The target was the biotin carboxyl carrier protein of acetyl-CoA carboxylase from Micromonospora.

Target sequence: MVEVEWPEGTPGVAATVPAVPLVEADAGLHYVCAPMVATLYLAPSPGADPFVSEGDHVVPGQQVAILEAMKMMIPVEADRAGEVVKVLVPNATPVEYGERLIALAVSEG

Starting binder: SIDDILKELQSILKKIVEIYMEAFKRIPGEAREEFKKVMDELSKLIKKVDNSDSEEEWKEYKKELEEIYKKAEKIYKRIKNN

Folding the sequences together gives this model.
């Protein structure tokens, strides 16, 4: 029977700065963001077609999702005209305020 | 009734969100920083309300939500006046 102690290993040198685990690559995109903590729904009901899909064109005021908090459903609307490049958060997923939900390629001012 | 208190909670939540959205439109970076603590408190309270069916608990949560609203108003006034 052999008992083995875990050596500390070589003297550890802490890296001066750890690498950032995520790289943001979002130049030129506009984001529709959550105005509050809530649960995000991308369709009006289970099994329904989503409000928007990647590649769709949206206009200001067009509903793109629902947020639910305190049993209240709050529509999320696009604030810019553009094309939906990416839906960043899955259906029925908790989100925090300020969290990016949908990326738009803004077509014009 | 339980429906009435829920509508009151929802009305106050709307007002808090509107205050934040208005602040964010004016000074996005400062609004996000200044509101962080208030929105953390709001997050906890939303969870409490969502996990409760009790009219008596909701009346207590309404008082907490009103305090959060007052904090949000103070922050917004400070941002607007600067």
């Amino acid at each position: 029977m052999v008992e083995v102690e875990w050596p500390e290993g070589t003297p550890g040198v802490a890296a001066t700065v750890p690498a950032v685990p995520l790289v943001e690559a979002d130049a030129g995109l506009h984001y529709v963001c959550a105005p509050m903590v809530a649960t995000l729904y991308l369709a009006p009901s289970p099994g329904a077609d989503p409000f928007v899909s990647e590649g769709d064109h949206v206009v200001p005021g067009q509903q793109v999702a629902i947020l639910e908090a305190m049993k209240m459903m709050i529509p999320v609307e696009a604030d810019r005209a553009g094309e939906v490049v990416k839906v960043l958060v899955p259906n029925a997923t908790p989100v925090e305020y300020g969290e990016r939900l949908i990326a738009l390629a803004v077509s014009e001012g | 009734s339980i429906d009435d208190i829920l509508k009151e909670l929802q009305s106050i939540l709307k007002k808090i969100v509107e205050i934040y959205m208005e602040a964010f439109k004016r000074i996005p970076g400062e609004a996000r920083e200044e509101f962080k603590k208030v929105m953390d408190e709001l997050s906890k309270l939303i969870k409490k309300v969502d996990n409760s069916d009790s009219e008596e608990e909701w009346k207590e949560y309404k008082k907490e939500l009103e305090e959060i609203y007052k904090k949000a108003e103070k922050i917004y006034k400070r941002i607007k006046n600067n």

All structures and outcomes here came from computational prediction, and none was measured.

Step 1 was I46M/L65A, and predicted binding moved sharply downward. Binder I46, in helix 2, had rested against target V37, A69 and M70, while L65 in helix 3 also met M70. The variant could not be placed reliably on the target. A more flexible side chain and a much smaller one may have loosened the pocket around M70, but their effects could not be separated.

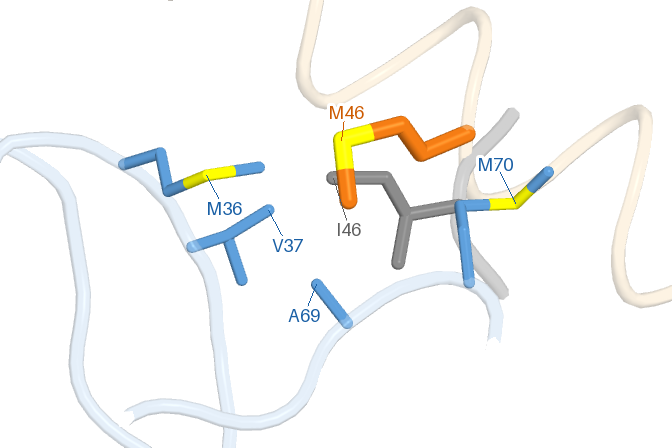
I46M near target M36, V37, A69 and M70, with the old side chain gray, the new one orange and target residues blue. Dashes in these pictures mark polar contacts in a single prediction; a bond that most other predictions lack is treated as absent in the text.

Step 2, M21P, was inconsequential for predicted binding, so the starting design remained the running best. Binder M21 in helix 1 had only grazed target P35, and proline made no consistent contact. Proline usually strains a helix, so I would not assume this tolerance extends beyond the model.

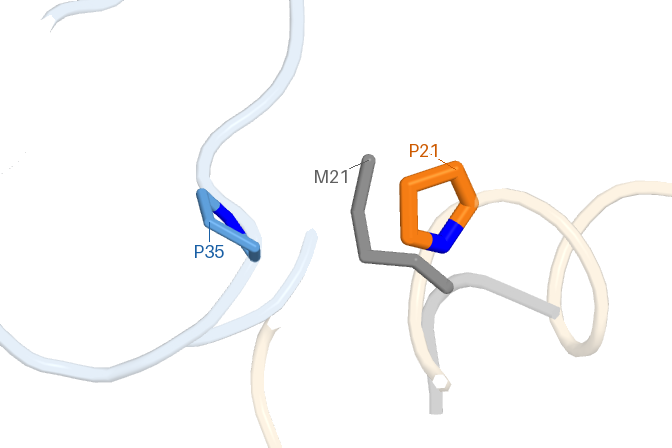
M21P beside target P35.

In step 3, V17I/V49A conferred essentially no change in modelled binding and was not kept. In helix 1, binder V17 had touched target P35 and M36, whereas isoleucine held only M36. In helix 2, alanine at 49 still reached target M70. Both positions stayed nonpolar, which may explain the tolerance.

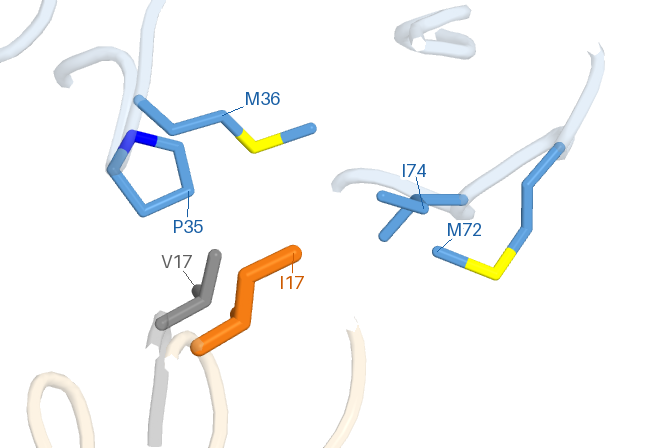
V17I with target P35, M36, M72 and I74.

Bearing L6F/D50E in step 4, the binder was predicted to bind more strongly, and this became the running best. Binder L6 in helix 1 had contacted target K71, and phenylalanine added M70. In helix 2, E50 kept the aspartate's hydrogen bond to the target M70 backbone and also packed against that residue, although it lay near the like-charged target E68. Binder K36 gained contact with target Y97, while binder L13 and I46 lost target A69 and binder L65 lost M70. Both larger side chains plausibly helped enclose M70, though neither was tested alone.

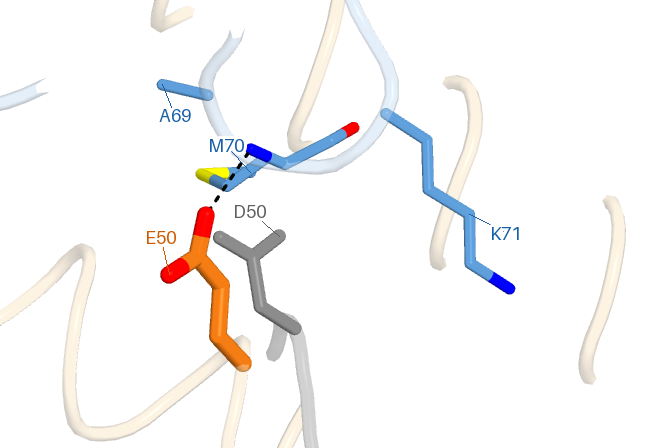
D50E with target A69, M70 and K71.

Next to the running best, the S43N variant of step 5 was predicted to bind worse. Binder S43 in helix 2 had sat against target V37. Asparagine kept that contact and added a hydrogen bond to the V37 backbone, while binder K36 lost target Y97. An extra hydrogen bond need not pay off, since a polar group must give up water to form it.

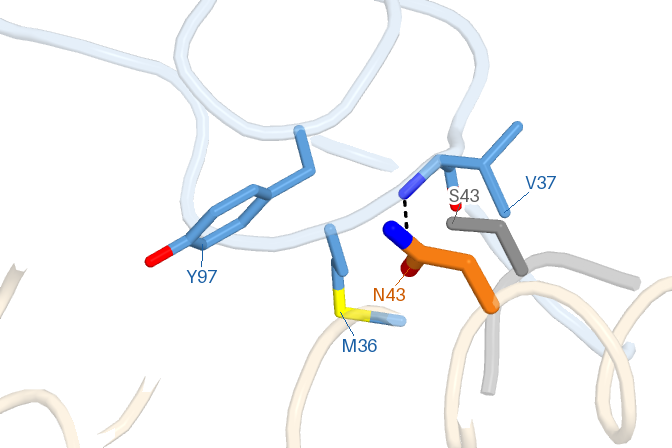
S43N with target M36, V37 and Y97.

For step 6, M21Q/S43N, the prediction was weakened binding. Glutamine at binder position 21 skimmed target P35 much as methionine had, and N43 again bonded to the target V37 backbone. The result resembled S43N alone, suggesting that the glutamine did little to offset it.

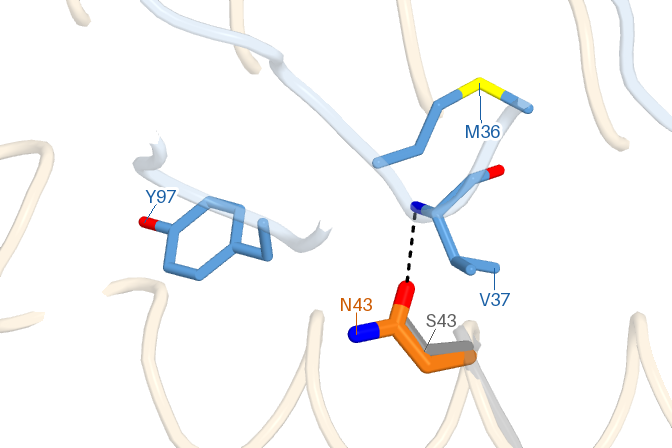
S43N alongside target M36, V37 and Y97.

After R32L/V49E in step 7, modelled binding fell steeply, and no dependable pose emerged. Binder R32 in helix 2 had touched target C33 and hydrogen-bonded through its backbone to target Y97, while V49 had lain against target M70. Putting a charge against that methionine could be costly, but losing the arginine may also have mattered.

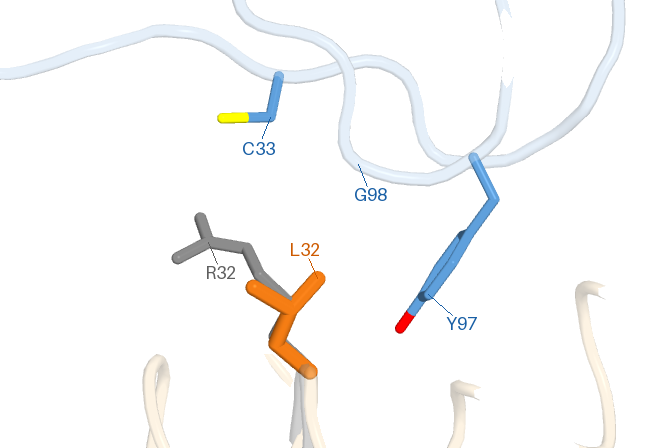
R32L, with the variant laid onto the earlier design's pose, near target C33, Y97 and G98.

Step 8, A31Q/S43N, was very harmful to predicted binding. Neither alanine nor glutamine at binder position 31, in helix 2, made lasting contact with the target. N43 bonded to target V37 as before, but binder R32 lost its backbone hydrogen bond to target Y97. That loss may help explain a larger drop than with S43N alone.

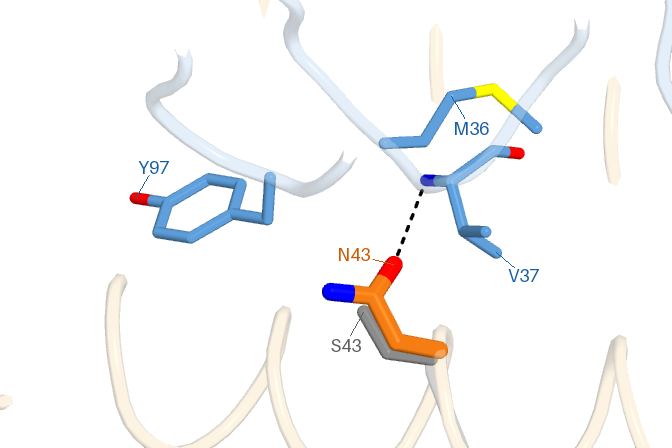
S43N, with the old binder laid onto the new pose, near target M36, V37 and Y97.

In step 9, L13V conferred improved binding in the model and joined the running best. This helix 1 position met target M70 and M72 with either side chain, and binder K36 lost its packing against target Y97. The contacts did not explain the gain, though a shorter nonpolar residue may have fitted the two methionines more comfortably.

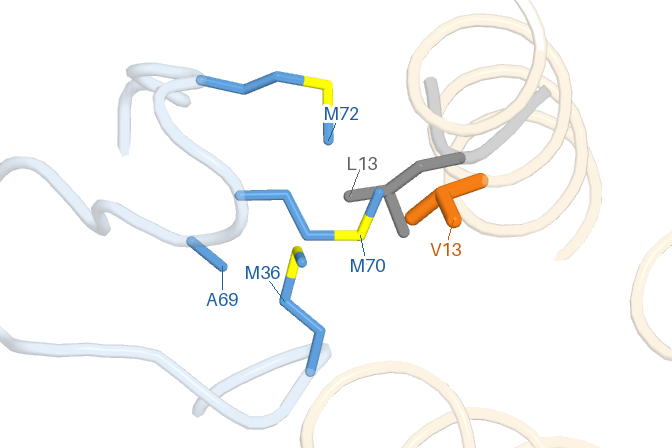
L13V with target M36, A69, M70 and M72.

With K36D/S43N in step 10, the binder was expected to bind less strongly. Binder K36 in helix 2 had only brushed target Y97, and aspartate formed a hydrogen bond to it. N43 touched target M36 and V37 and bonded to the V37 backbone, and binder I46 picked up M36. These additions did not rescue an asparagine already unfavorable on its own.

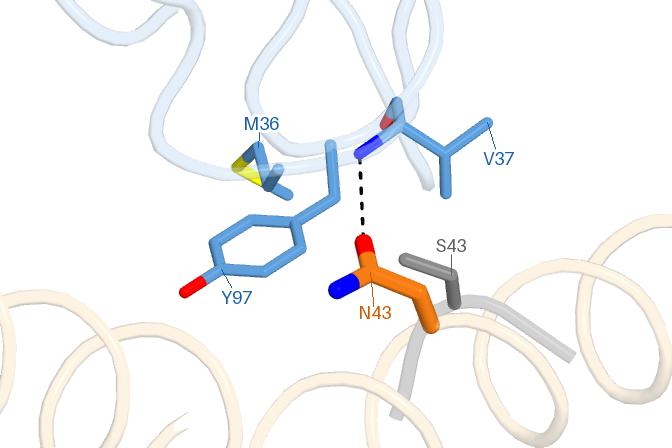
S43N near target M36, V37 and Y97.

The M21Q variant of step 11 was predicted to bind about as well as the running best and was not adopted. Both side chains made only glancing contact with target P35. This supported reading the loss in step 6 as the work of S43N.

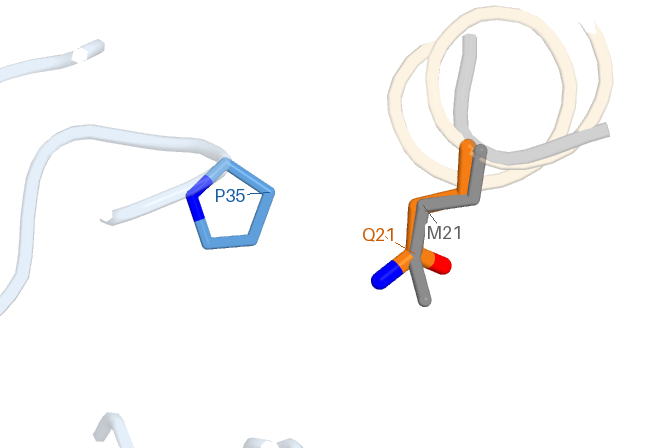
M21Q beside target P35.

For step 12, S43N/I79L, the computed result was greatly weakened binding. Binder position 79 in helix 3 had no stable target contact before or after. N43 spread across target M36, V37 and Y97 and bonded to the V37 backbone, while binder Y20 lost Y97. Disrupting that aromatic pairing may have cost more than the new contacts supplied.

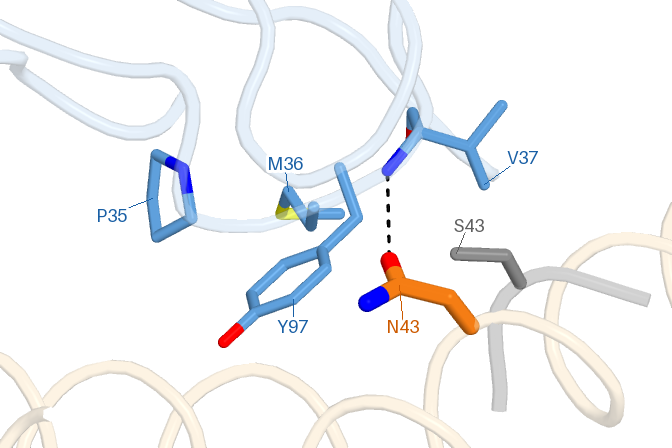
S43N with target P35, M36, V37 and Y97.

Predicted binding moved downward with L9Q/K47Q in step 13. Binder position 9 in helix 1 was at the fringe of target M70 as either residue. K47 in helix 2 had formed a salt bridge with target E96, whereas neutral glutamine merely grazed target V37. The lost charge pair was the most visible explanation, although a polar residue at 9 might also have disturbed helix packing.

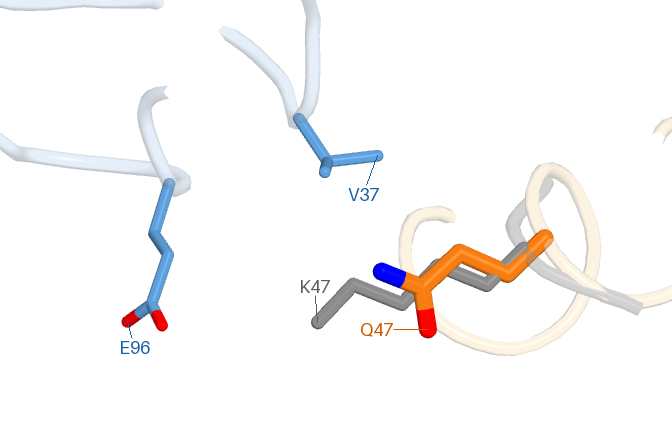
K47Q with target V37 and E96.

Step 14, K14Y/K36Y, was harmful to modelled binding. In helix 1, binder K14 had lightly touched target M72, and tyrosine only skimmed M72 and I74. Y36 packed against target Y97, but binder Y20 lost that same partner. Binder F24 gained target D79, and S43 bonded to the target V37 backbone. The new tyrosine at 36 may have traded a useful contact for a poorer one.

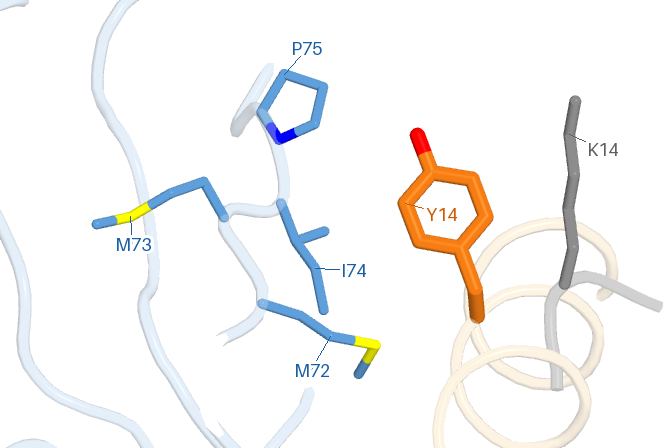
K14Y with target M72, M73, I74 and P75.

In step 15, M21L conferred no appreciable change in predicted binding, and the running best stood. Leucine settled against target P35 more fully than methionine had. With proline, glutamine and leucine all about neutral, binder position 21 appeared to contribute little.

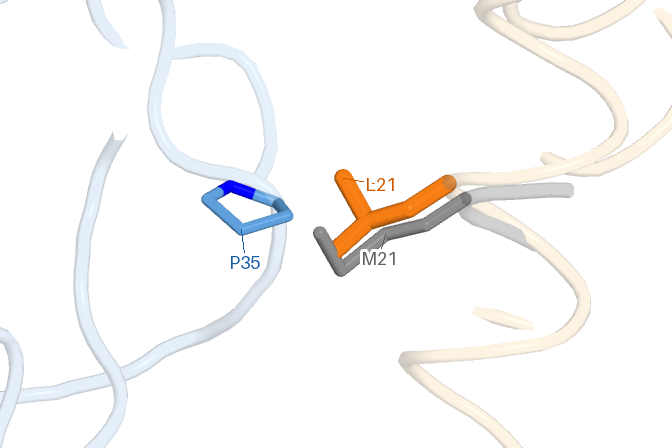
M21L beside target P35.

Bearing F24M/I46D in step 16, the binder was predicted to bind far less strongly. Binder position 24 in helix 1 lost its faint contact with target D79. I46 had covered target V37 and M70, while aspartate met M36 and M70 and bonded to the M70 backbone. Binder L9, K36 and M39 gained contacts, but V17 lost target M36, the K47 salt bridge broke and E50 lost its hydrogen bond. A charge in this nonpolar patch probably upset the fit, though it was not tested alone.

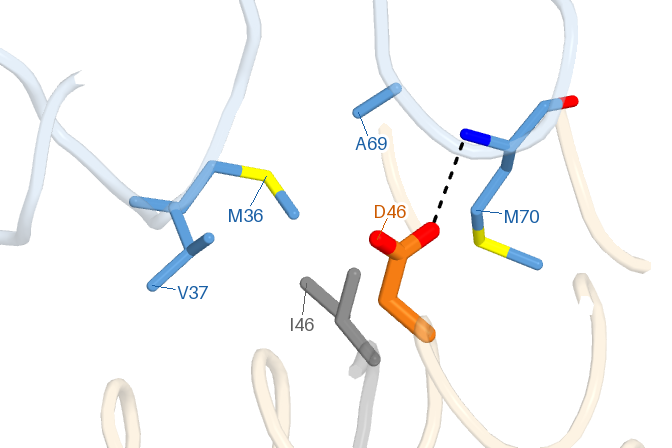
I46D with target M36, V37, A69 and M70.

The I5V/S43D variant of step 17 was predicted to bind better and became the running best. Binder position 5 in helix 1 had no regular target contact either way. Where S43 had simply touched target V37, aspartate packed against V37 and Y97 and hydrogen-bonded to the backbone of both. Binder I46 also gained target M36. A carboxylate can accept hydrogen bonds on both oxygens, making D43 the likelier contributor, although I5V came with it.

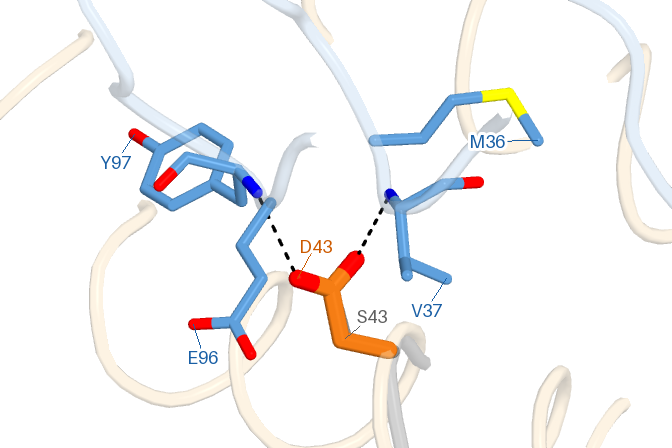
S43D with target M36, V37, E96 and Y97.

For step 18, K14F/D43N, the prediction was much weaker binding. Phenylalanine at binder position 14 kept the lysine's contact with target M72 and added I74. N43 still touched target V37 but lost both backbone bonds and the Y97 contact. Binder K47 also lost its salt bridge, and E50 was no longer close to target E68. Asparagine replaces one accepting oxygen with a donor group, which may suit this spot poorly, though F14 could have shared responsibility.

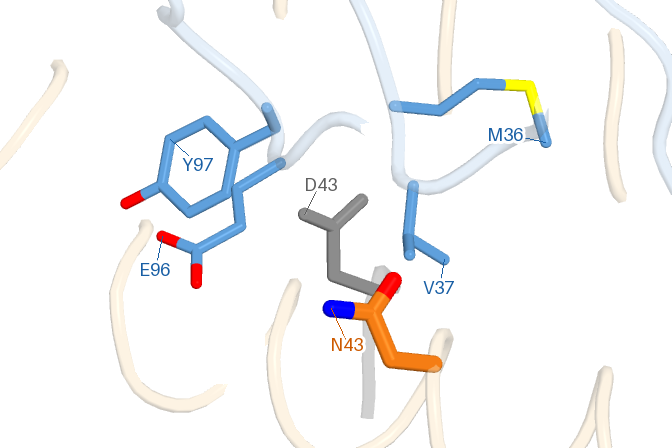
D43N with target M36, V37, E96 and Y97.

After R32A/M39F in step 19, modelled binding went down. Alanine removed binder R32's light contacts with target C33 and Y97, while position 39 in helix 2 lay against Y97 as either methionine or phenylalanine. Binder V13 gained target M36, and E50 moved away from the like-charged target E68. These changes offered no clear explanation for the loss.

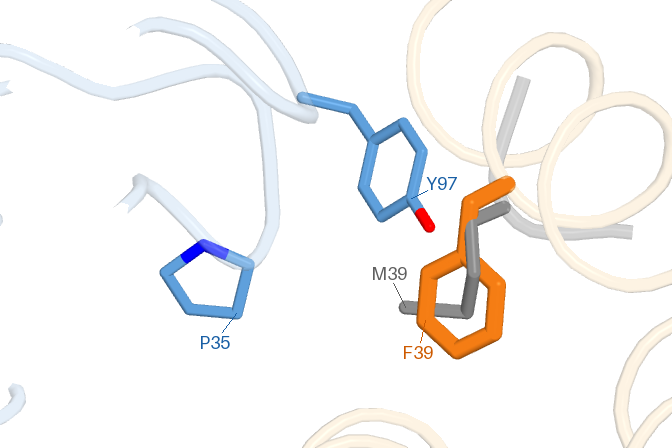
M39F with target P35 and Y97.

The overall best was the step 17 design, carrying I5V/L6F/L13V/S43D/D50E. It had a confidently modelled interface and was predicted to bind far better than the start.

Final binder: SIDDVFKELQSIVKKIVEIYMEAFKRIPGEAREEFKKVMDELDKLIKKVENSDSEEEWKEYKKELEEIYKKAEKIYKRIKNN

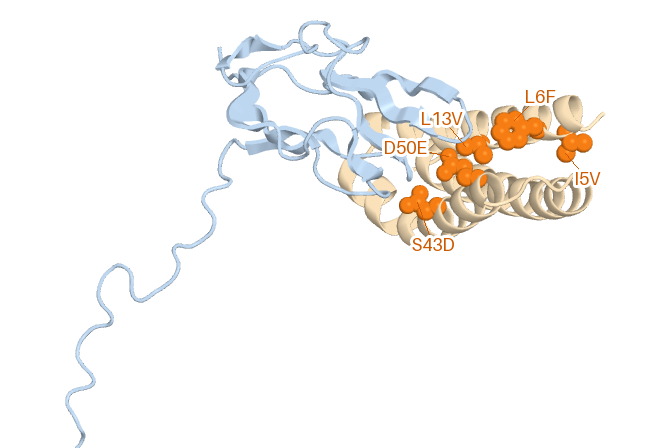
The final complex, with the target pale blue, the binder pale orange and side chains that differ from the start as orange spheres.

The predictions favor a nonpolar cradle for target M70 and M72, built from binder F6, compact V13, I46 and a small hydrophobic residue at 49. Binder Q10 and E50 add hydrogen bonds to the M70 backbone, with the glutamate tolerated despite nearby target E68. Along the neighboring surface, binder V17 covers target P35 and M36, while Y20 and M39 meet target Y97. The favored polar anchors are aspartate at 43, bonding to the target V37 and Y97 backbones, and lysine at 47, pairing with target E96. Position 21 appears permissive.

The clearest thing to avoid is asparagine at 43, which lowered predicted binding alone and featured only in losing combinations. Evidence from paired edits also argues, less firmly, against acidic residues at 46 or 49, aromatics at 14, replacing R32 or K47, and changes that pull binder Y20 off target Y97.